An isoleucine on a loop, followed by a pair of glycines, marks the site where a nanobody was modelled against the CRISPR-associated protein Csx3. Every structure here was computed, and every statement about binding is a prediction drawn from a modelled interface, not a measurement.

The target sequence: MTTFRLDLQESLLTVHYDPNLPAENDQIVKDVTQQLAQISKQGLLIGGELLKITGKQTIPLSYVIAHHVGHLYGAIAVFDPKLQRYVVAITHSPNYLLGDCLP

The starting nanobody: QVQLQESGGGLVQAGGSLRLSCAASGSFLRINMMGWYRQAPGKQRELVAAIYGNGDTSYANSVKGRFTISRDNAANTVYLQMNSLKPEDTAVYYCNVRALDTSGTGYEYWGQGTQVTVSS

Predicted starting complex, target first:
């Protein structure tokens, strides 16, 4: 178990934070990169019109995820707890505009 | 690395049909998206149609009901059936593929393009 654990179910990527396993961003980036590679090799990143990402992230962690998945879906939307909506941050699809708020 | 082989373009009269194909080959874990963009002279490249790994499809509004995207997963080949063609569909059509390479990192690949010309 690591400080941040990724779980992908269909088109929802959930980032789980474990405060009992503290680590700095240098180790967090390495751990998450390995998890993304495993998720890819397990065949779970299949592609689709939209990927939603939710859960607590550090800033370096969010860039690692975006780099890895940014081309694999038509759009990427990230949950904003203040808005209680998924905000489109990456798009390659005419169906989603940057900044669109999704339920 | 992924290599793309496009075919099916050409000259057609308005109201006619064409079928584009694009075959992907090389080394990759999974193809996540296959589709076409098009670019007319003086215009920005735009997505025409895409089919994703989960079966989702996406179409530009200007082609809905006239164009159909499909794929053959065994052959890693995507097809664009273009019916009821209009002069406004005249453009270079580029195959676009997004895939996980053998390391598990996602990349985007482009074909060289095929000309579609629709005469009035």
């Amino acid at each position: 178990m690591t400080t941040f654990r990724l779980d992908l179910q269909e088109s929802l990527l959930t980032v789980h934070y474990d405060p009992n396993l503290p680590a700095e961003n240098d180790q967090i980036v390495k751990d998450v990169t390995q998890q993304l590679a495993q998720i890819s090799k397990q065949g779970l990143l299949i592609g689709g019109e939209l990927l939603k990402i939710t859960g607590k992230q550090t800033i370096p962690l969010s860039y690692v995820i975006a780099h890895h998945v940014g081309h694999l879906y038509g759009a990427i939307a990230v949950f904003d707890p203040k808005l209680q909506r998924y905000v489109v941050a990456i798009t390659h699809s005419p169906n989603y505009l940057l900044g669109d708020c999704l339920p | 690395q992924v290599q793309l082989q496009e075919s099916g373009g050409g000259l057609v009269q308005a109201g006619g049909s064409l079928r584009l194909s694009c075959a992907a080959s090389g080394s990759f874990l999974r193809i996540n998206m296959m589709g076409w963009y098009r670019q007319a002279p003086g215009k920005q490249r735009e997505l025409v149609a895409a089919i994703y790994g989960n079966g989702d499809t996406s179409y530009a509004n200007s082609v809905k009901g006239r164009f159909t995207i499909s794929r053959d997963n065994a052959a890693n080949t995507v097809y664009l059936q273009m019916n009821s063609l209009k002069p406004e569909d005249t453009a270079v059509y580029y195959c676009n593929v997004r895939a996980l390479d053998t390391s598990g990192t996602g990349y985007e690949y482009w074909g060289q393009g095929t000309q579609v010309t629709v005469s009035s």

Residues are numbered sequentially along each chain, not by an antibody scheme. The isoleucine was the target's I46, and the binder's first recognition loop, CDR1, met it with R30 and N32. CDR2 followed the target loop from I46 to E49 and also reached N95. CDR3 lay against the target's helical residues S40 and H68 and its loop residues H71, L72 and H92. Each step began from the best design so far and was compared with it.

The first step combined G53Y in CDR2 with R98P in CDR3, and the binder bearing them was predicted to stick far worse than the starting design. G53 had formed a backbone hydrogen bond with the target's I46, while R98 had rested against H71 and H92. The variant could not be placed reliably. Replacing glycine and introducing proline both restrict a backbone, so either edit could have distorted its loop.

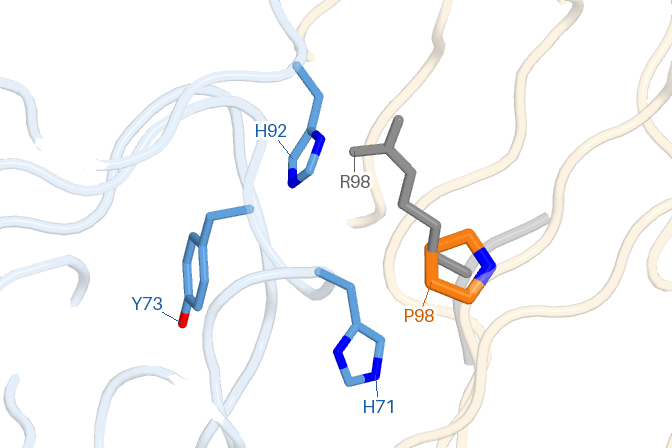
R98P beside target H71, Y73 and H92, with the old side chain gray, the new one orange and the target's residues blue. Dashes in these pictures mark polar contacts in a single prediction; the text counts only contacts that most of the models share.

The computed binding call for A99N in CDR3 was essentially no change. Alanine and asparagine alike only grazed the target's L72. The binder's N32 gained a hydrogen bond to the backbone of target I46, but with no clear benefit, and A99 stayed.

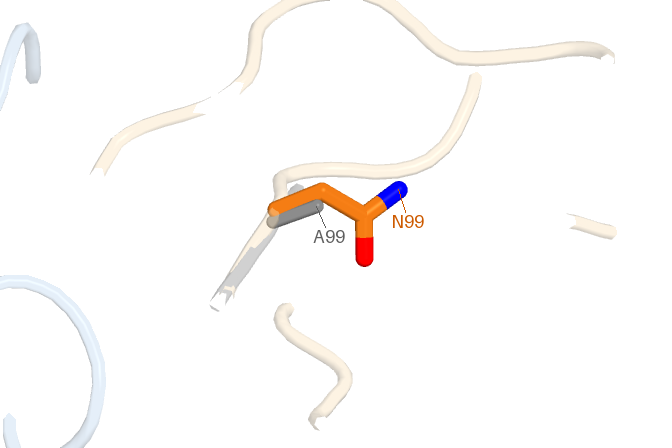
A99N, with no target residue near enough to draw.

The T105R variant, also in CDR3, showed better predicted binding and became the best design so far. Threonine had brushed the target's H68, whereas arginine held no steady contact in this model, and the binder's G53 lost its backbone hydrogen bond with I46. These contacts do not explain the gain.

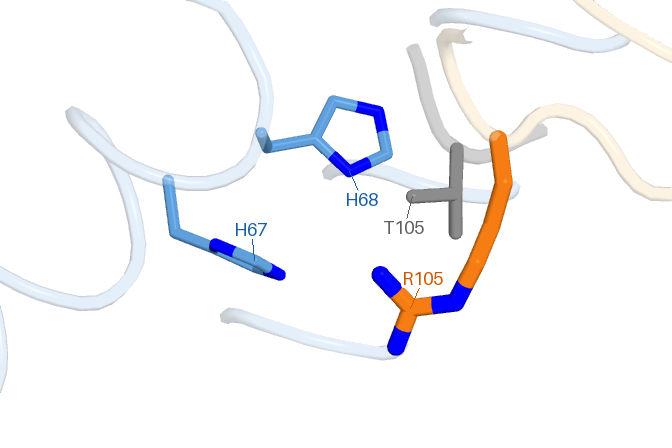
T105R with target H67 and H68.

With R30V in CDR1 and D56H in CDR2, the binder was expected to stick about as well as the best design so far. Valine kept arginine's contact with the target's G43 and I46 but lacked its hydrogen bond to the G43 backbone. Histidine gave up aspartate's hold on E49, including a hydrogen bond to that residue's backbone. These bonds therefore seemed dispensable here, though neither edit was kept.

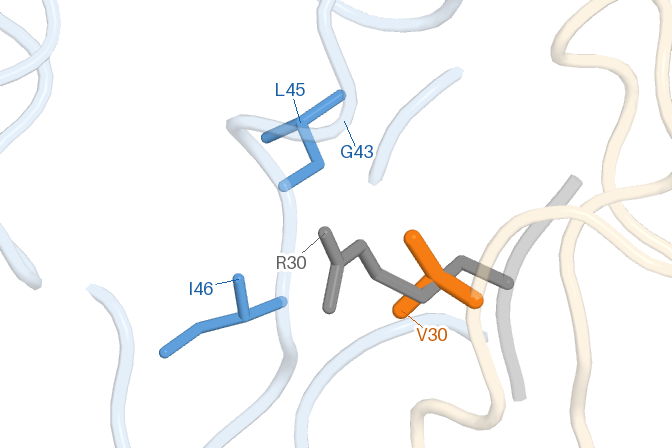
R30V with target G43, L45 and I46.

For N54D in CDR2, the predicted call was a large loss. Asparagine had fitted against the target's I46 and G47. Aspartate kept the I46 contact and the backbone hydrogen bond with G47, but no longer sat snugly against that glycine. The two side chains are nearly the same size, so the likely cost was placing a negative charge beside a nonpolar side chain and backbone carbonyls, not far from the target's E49.

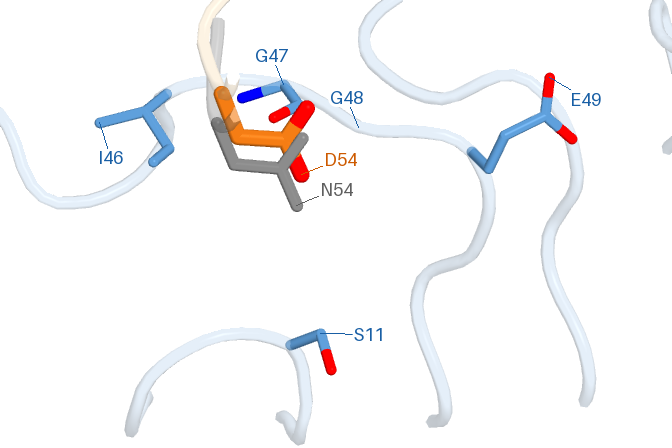
N54D with target S11, I46, G47, G48 and E49.

The T102A variant showed essentially unchanged binding in the model and was set aside. This CDR3 position only skimmed the target's K41 with either side chain, suggesting that threonine's hydroxyl had contributed little.

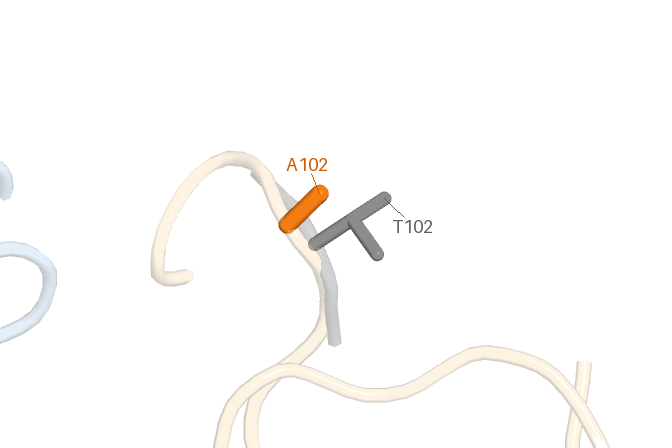
T102A, with no target residue close enough to show.

The binder bearing T57I and S58Y in CDR2 was predicted to stick better, and both edits were carried forward. Position 57 went from a faint touch on the target's E49 to no lasting contact. At position 58, serine's hydrogen bond to E49 gave way to a tyrosine lying against P94 and N95, and the binder's E108 also settled against H71. Aromatic rings often sit well on proline, but this step alone could not divide the credit between the edits.

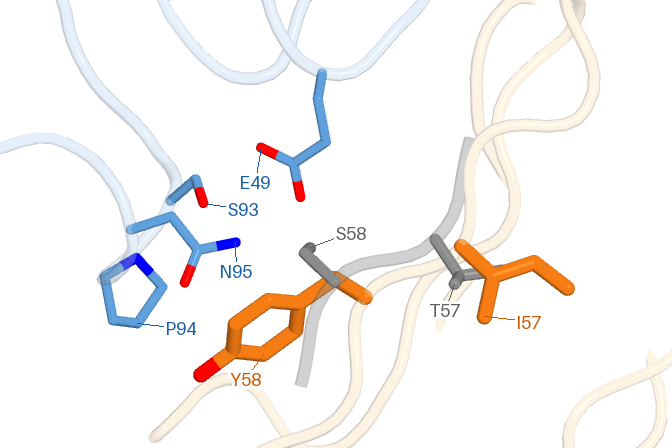
S58Y and T57I with target E49, S93, P94 and N95.

The modelled call for A99S in CDR3 was no real change, so alanine remained. Serine made the same glancing contact with the target's L72 as alanine and asparagine had, suggesting that a small polar group found nothing useful to reach from here.

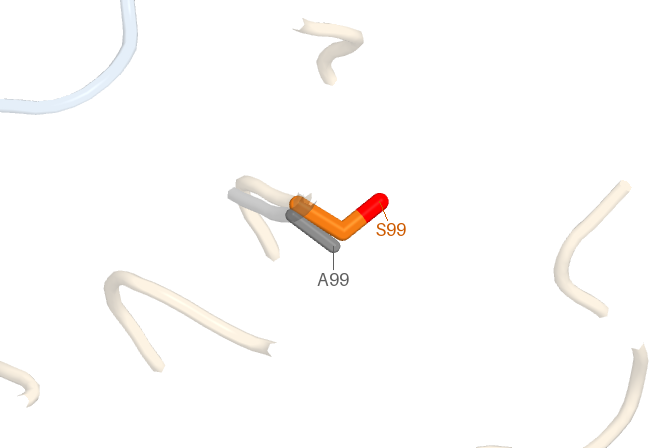
A99S, with no target residue within drawing range.

The variant combining N54Y and Y58W in CDR2 showed far poorer predicted binding. N54 had lain along the target's I46 and G47, and Y58 against P94 and N95, but no trustworthy arrangement emerged for their replacements. Both edits added bulk at an existing contact, so either might have crowded the interface.

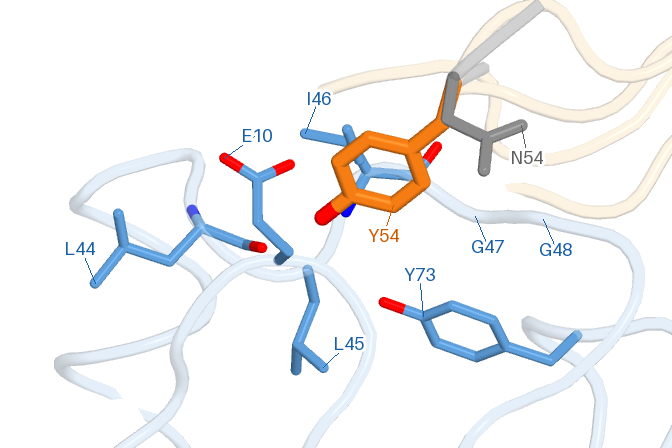
N54Y laid onto the earlier design's pose, with target residues including I46, G47, G48 and Y73.

Carrying Y58R in CDR2 and E108S in CDR3, the binder was expected to stick far worse. Arginine left the target's P94, stayed against N95 and formed a salt bridge with E49. Serine kept glutamate's contact with H71, and the binder's framework residue Y37 gained a hydrogen bond to the backbone of H92. New polar contacts did not rescue the pair, perhaps because such contacts must first repay the cost of shedding water.

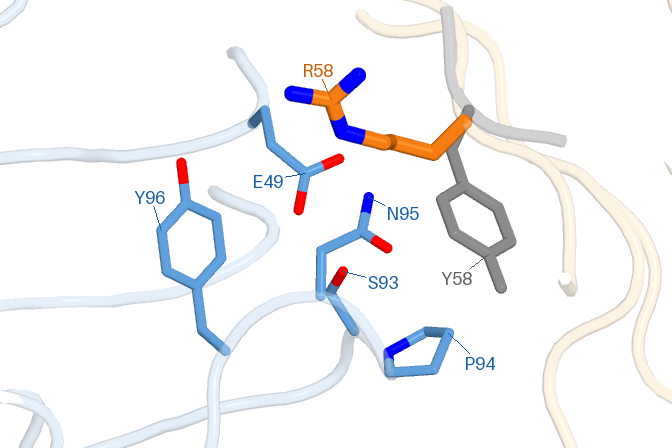
Y58R with target E49, S93, P94, N95 and Y96.

The computed call for N54Y alone was a large loss. Where asparagine had fitted against the target's I46 and bonded backbone to backbone with G47, tyrosine left the binder without a dependable placement. This edit was thus enough to account for the earlier loss with Y58W, leaving tryptophan's own effect unknown. Together with N54D, it suggested a close fit that accepted neither a large ring nor a negative charge.

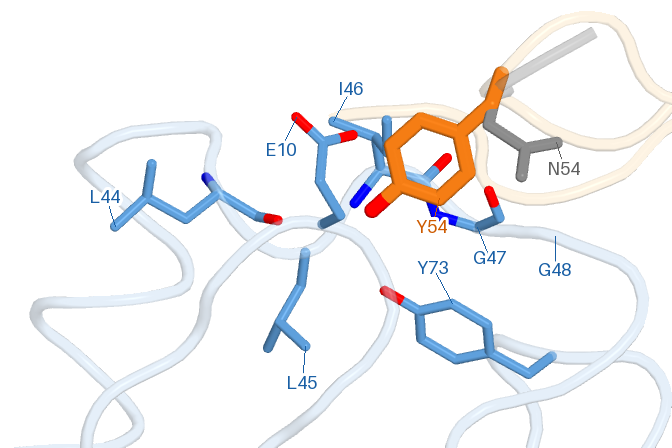
N54Y overlaid on the earlier design's pose, with target E10, L44 through G48, and Y73.

The E108S variant on its own showed about the same predicted binding and was not kept. Serine met the target's H71 as glutamate had, so the charge seemed unnecessary. By inference, the loss when it was paired with Y58R came mainly from the arginine, possibly through leaving P94 uncovered.

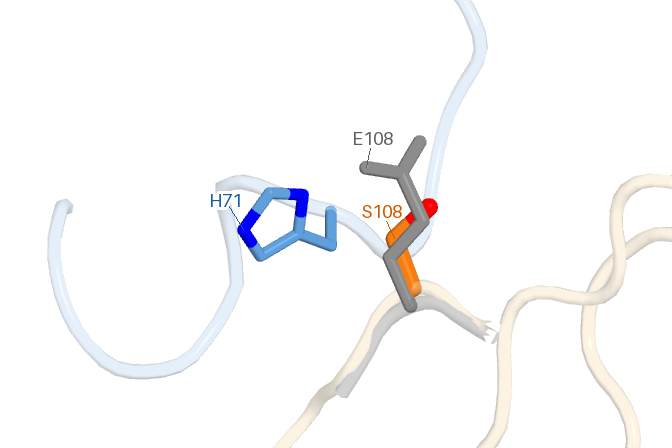
E108S with target H71.

The binder bearing L100Q in CDR3 was predicted to stick better and became the best design so far. Leucine had leaned on the target's S40 and L72. Glutamine kept the L72 contact and hydrogen-bonded to S40, so its nonpolar stem and polar tip appeared to suit this mixed surface.

Other contacts shifted too, and may have shared in the gain. The binder's L29 moved from K41 to S40, R30 traded its hydrogen bond to the G43 backbone for bonds to the backbones of S40 and L44, and G104 lost its bond to S40.

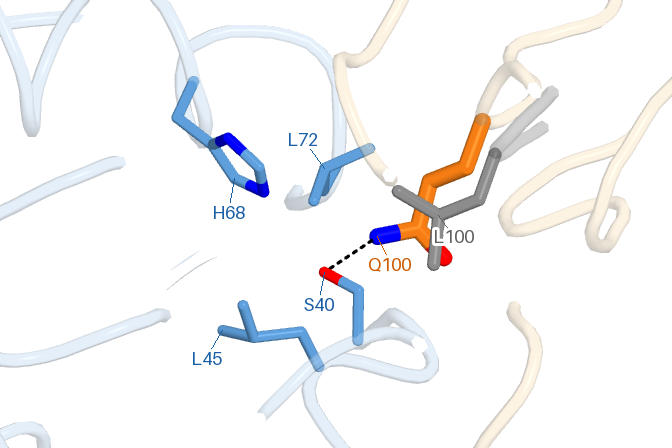
L100Q with target S40, L45, H68 and L72.

For G53R in CDR2 with Q100T in CDR3, the predicted call was a large loss. Arginine pressed against the target's I46, which glycine had only brushed, while the shorter threonine lost the S40 hydrogen bond and scarcely reached S40, L45 or L72. The binder's L29 and G104 returned to their earlier contacts, and R30 let go of I46 and the L44 backbone. Crowding at 53 and lost reach at 100 were both plausible causes, but neither edit was tried alone.

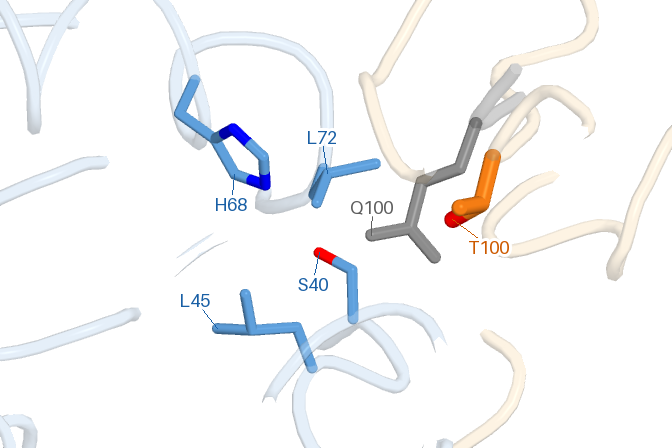
Q100T with target S40, L45, H68 and L72.

The R105Y variant showed roughly unchanged binding in the model, so arginine stayed in CDR3. By now R105 lay against the target's H67 and hydrogen-bonded to it. Tyrosine lacked that bond but rested on both H67 and H68. Elsewhere, the binder's R30 lost its bond to the L44 backbone and E108 left H71. Either large side chain seemed acceptable beside these histidines.

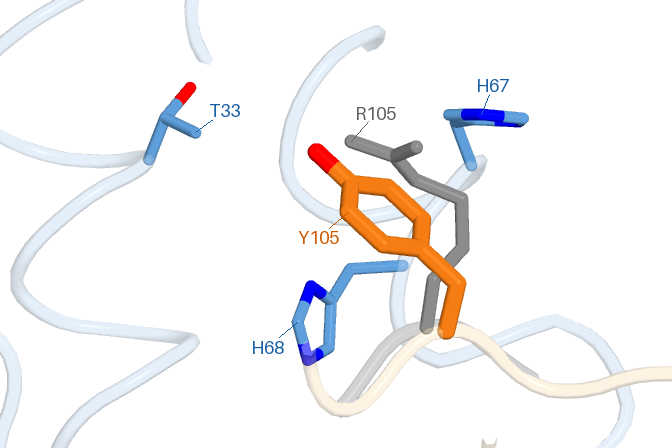
R105Y with target T33, H67 and H68.

With Y52R in CDR2, the binder was expected to stick far worse than the best design so far. Tyrosine had covered the target's G48, E49 and G74, and the arginine variant found no convincing position. Glycines leave the backbone exposed, which probably suited a flat ring better than a flexible charged chain, even with E49 nearby.

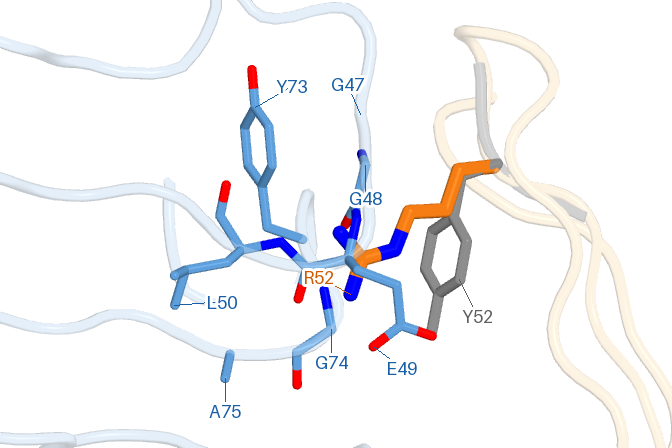
Y52R laid onto the earlier design's pose, with target residues including G48, E49, Y73 and G74.

The computed call for Y58S, which restored the original serine while keeping I57, was a loss. Serine hydrogen-bonded to the target's N95 but did not replace the ring's contact with P94 and N95. This isolated the tyrosine's contribution and supported crediting it for the earlier gain alongside T57I.

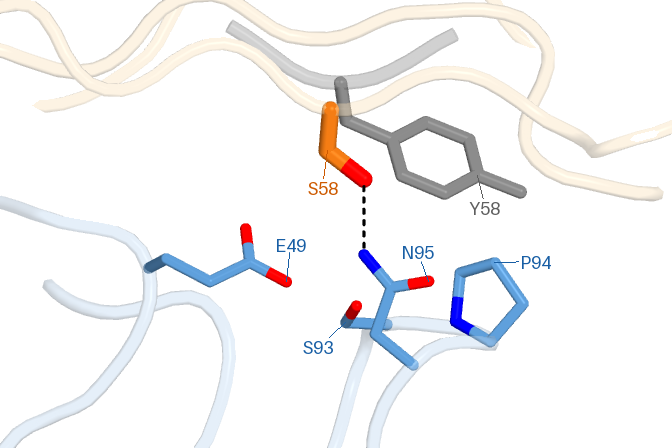
Y58S with target E49, S93, P94 and N95.

The variant with I31R in CDR1 and Y52P in CDR2 showed far poorer predicted binding. I31 had only lightly touched the target's I46, whereas Y52 had spanned G48, E49 and G74, and the edited binder could not be positioned with confidence. Losing the ring was a likely cause, given Y52R, although the added charge at 31 or proline's rigid backbone may also have mattered.

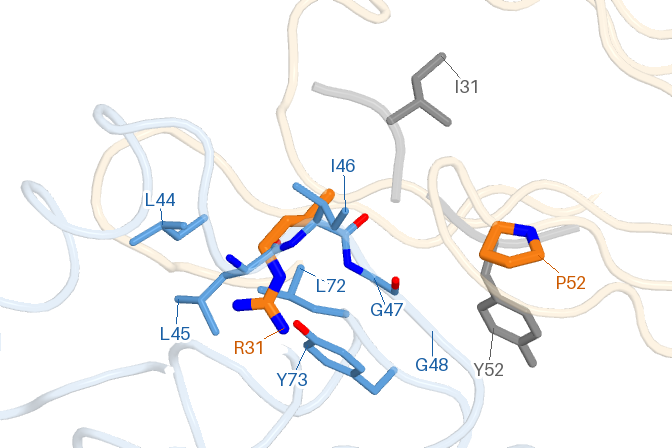
Y52P and I31R laid onto the earlier design's pose, with target L44 through G48, L72 and Y73.

The best design overall carried T57I, S58Y, L100Q and T105R. It was predicted to bind far better than the starting nanobody, and its interface was modelled with confidence.

Its sequence: QVQLQESGGGLVQAGGSLRLSCAASGSFLRINMMGWYRQAPGKQRELVAAIYGNGDIYYANSVKGRFTISRDNAANTVYLQMNSLKPEDTAVYYCNVRAQDTSGRGYEYWGQGTQVTVSS

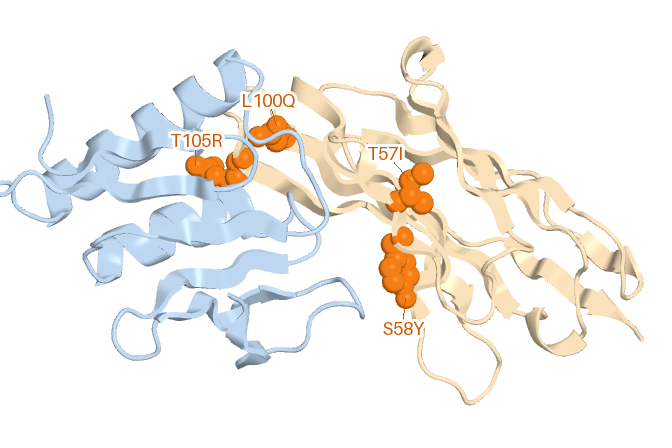
The whole final complex, with the target pale blue, the binder pale orange and the side chains that differ from the start as orange spheres.

Taken together, the predictions favored a binder that closely followed the target's loop around I46. In CDR2, that meant tyrosine at 52 over G48, E49 and G74, a compact, neutral asparagine at 54 against I46 and G47, and tyrosine at 58 on the neighboring P94 and N95. In CDR3, they favored glutamine at 100, long enough to touch L72 while bonding to S40, and a large side chain at 105 near H67, where arginine and tyrosine fared alike. The binder's N32 bonded to the backbones of L45 and I46, and its R98 met H71 and H92, although neither was tested on its own.

The edits tried at binder positions 30, 56, 99, 102 and 108 made little predicted difference, apart from the pairing of E108S with Y58R, and I57 was never shown to help. The predictions argued against arginine at 52, aspartate or tyrosine at 54, and serine or probably arginine at 58. Bulk at 53, proline at 52 or 98, arginine at 31 and threonine at 100 appeared only in losing pairs, so the case against each was less certain. Around the target's E49, well-seated rings were favored over the apparent appeal of an opposite charge.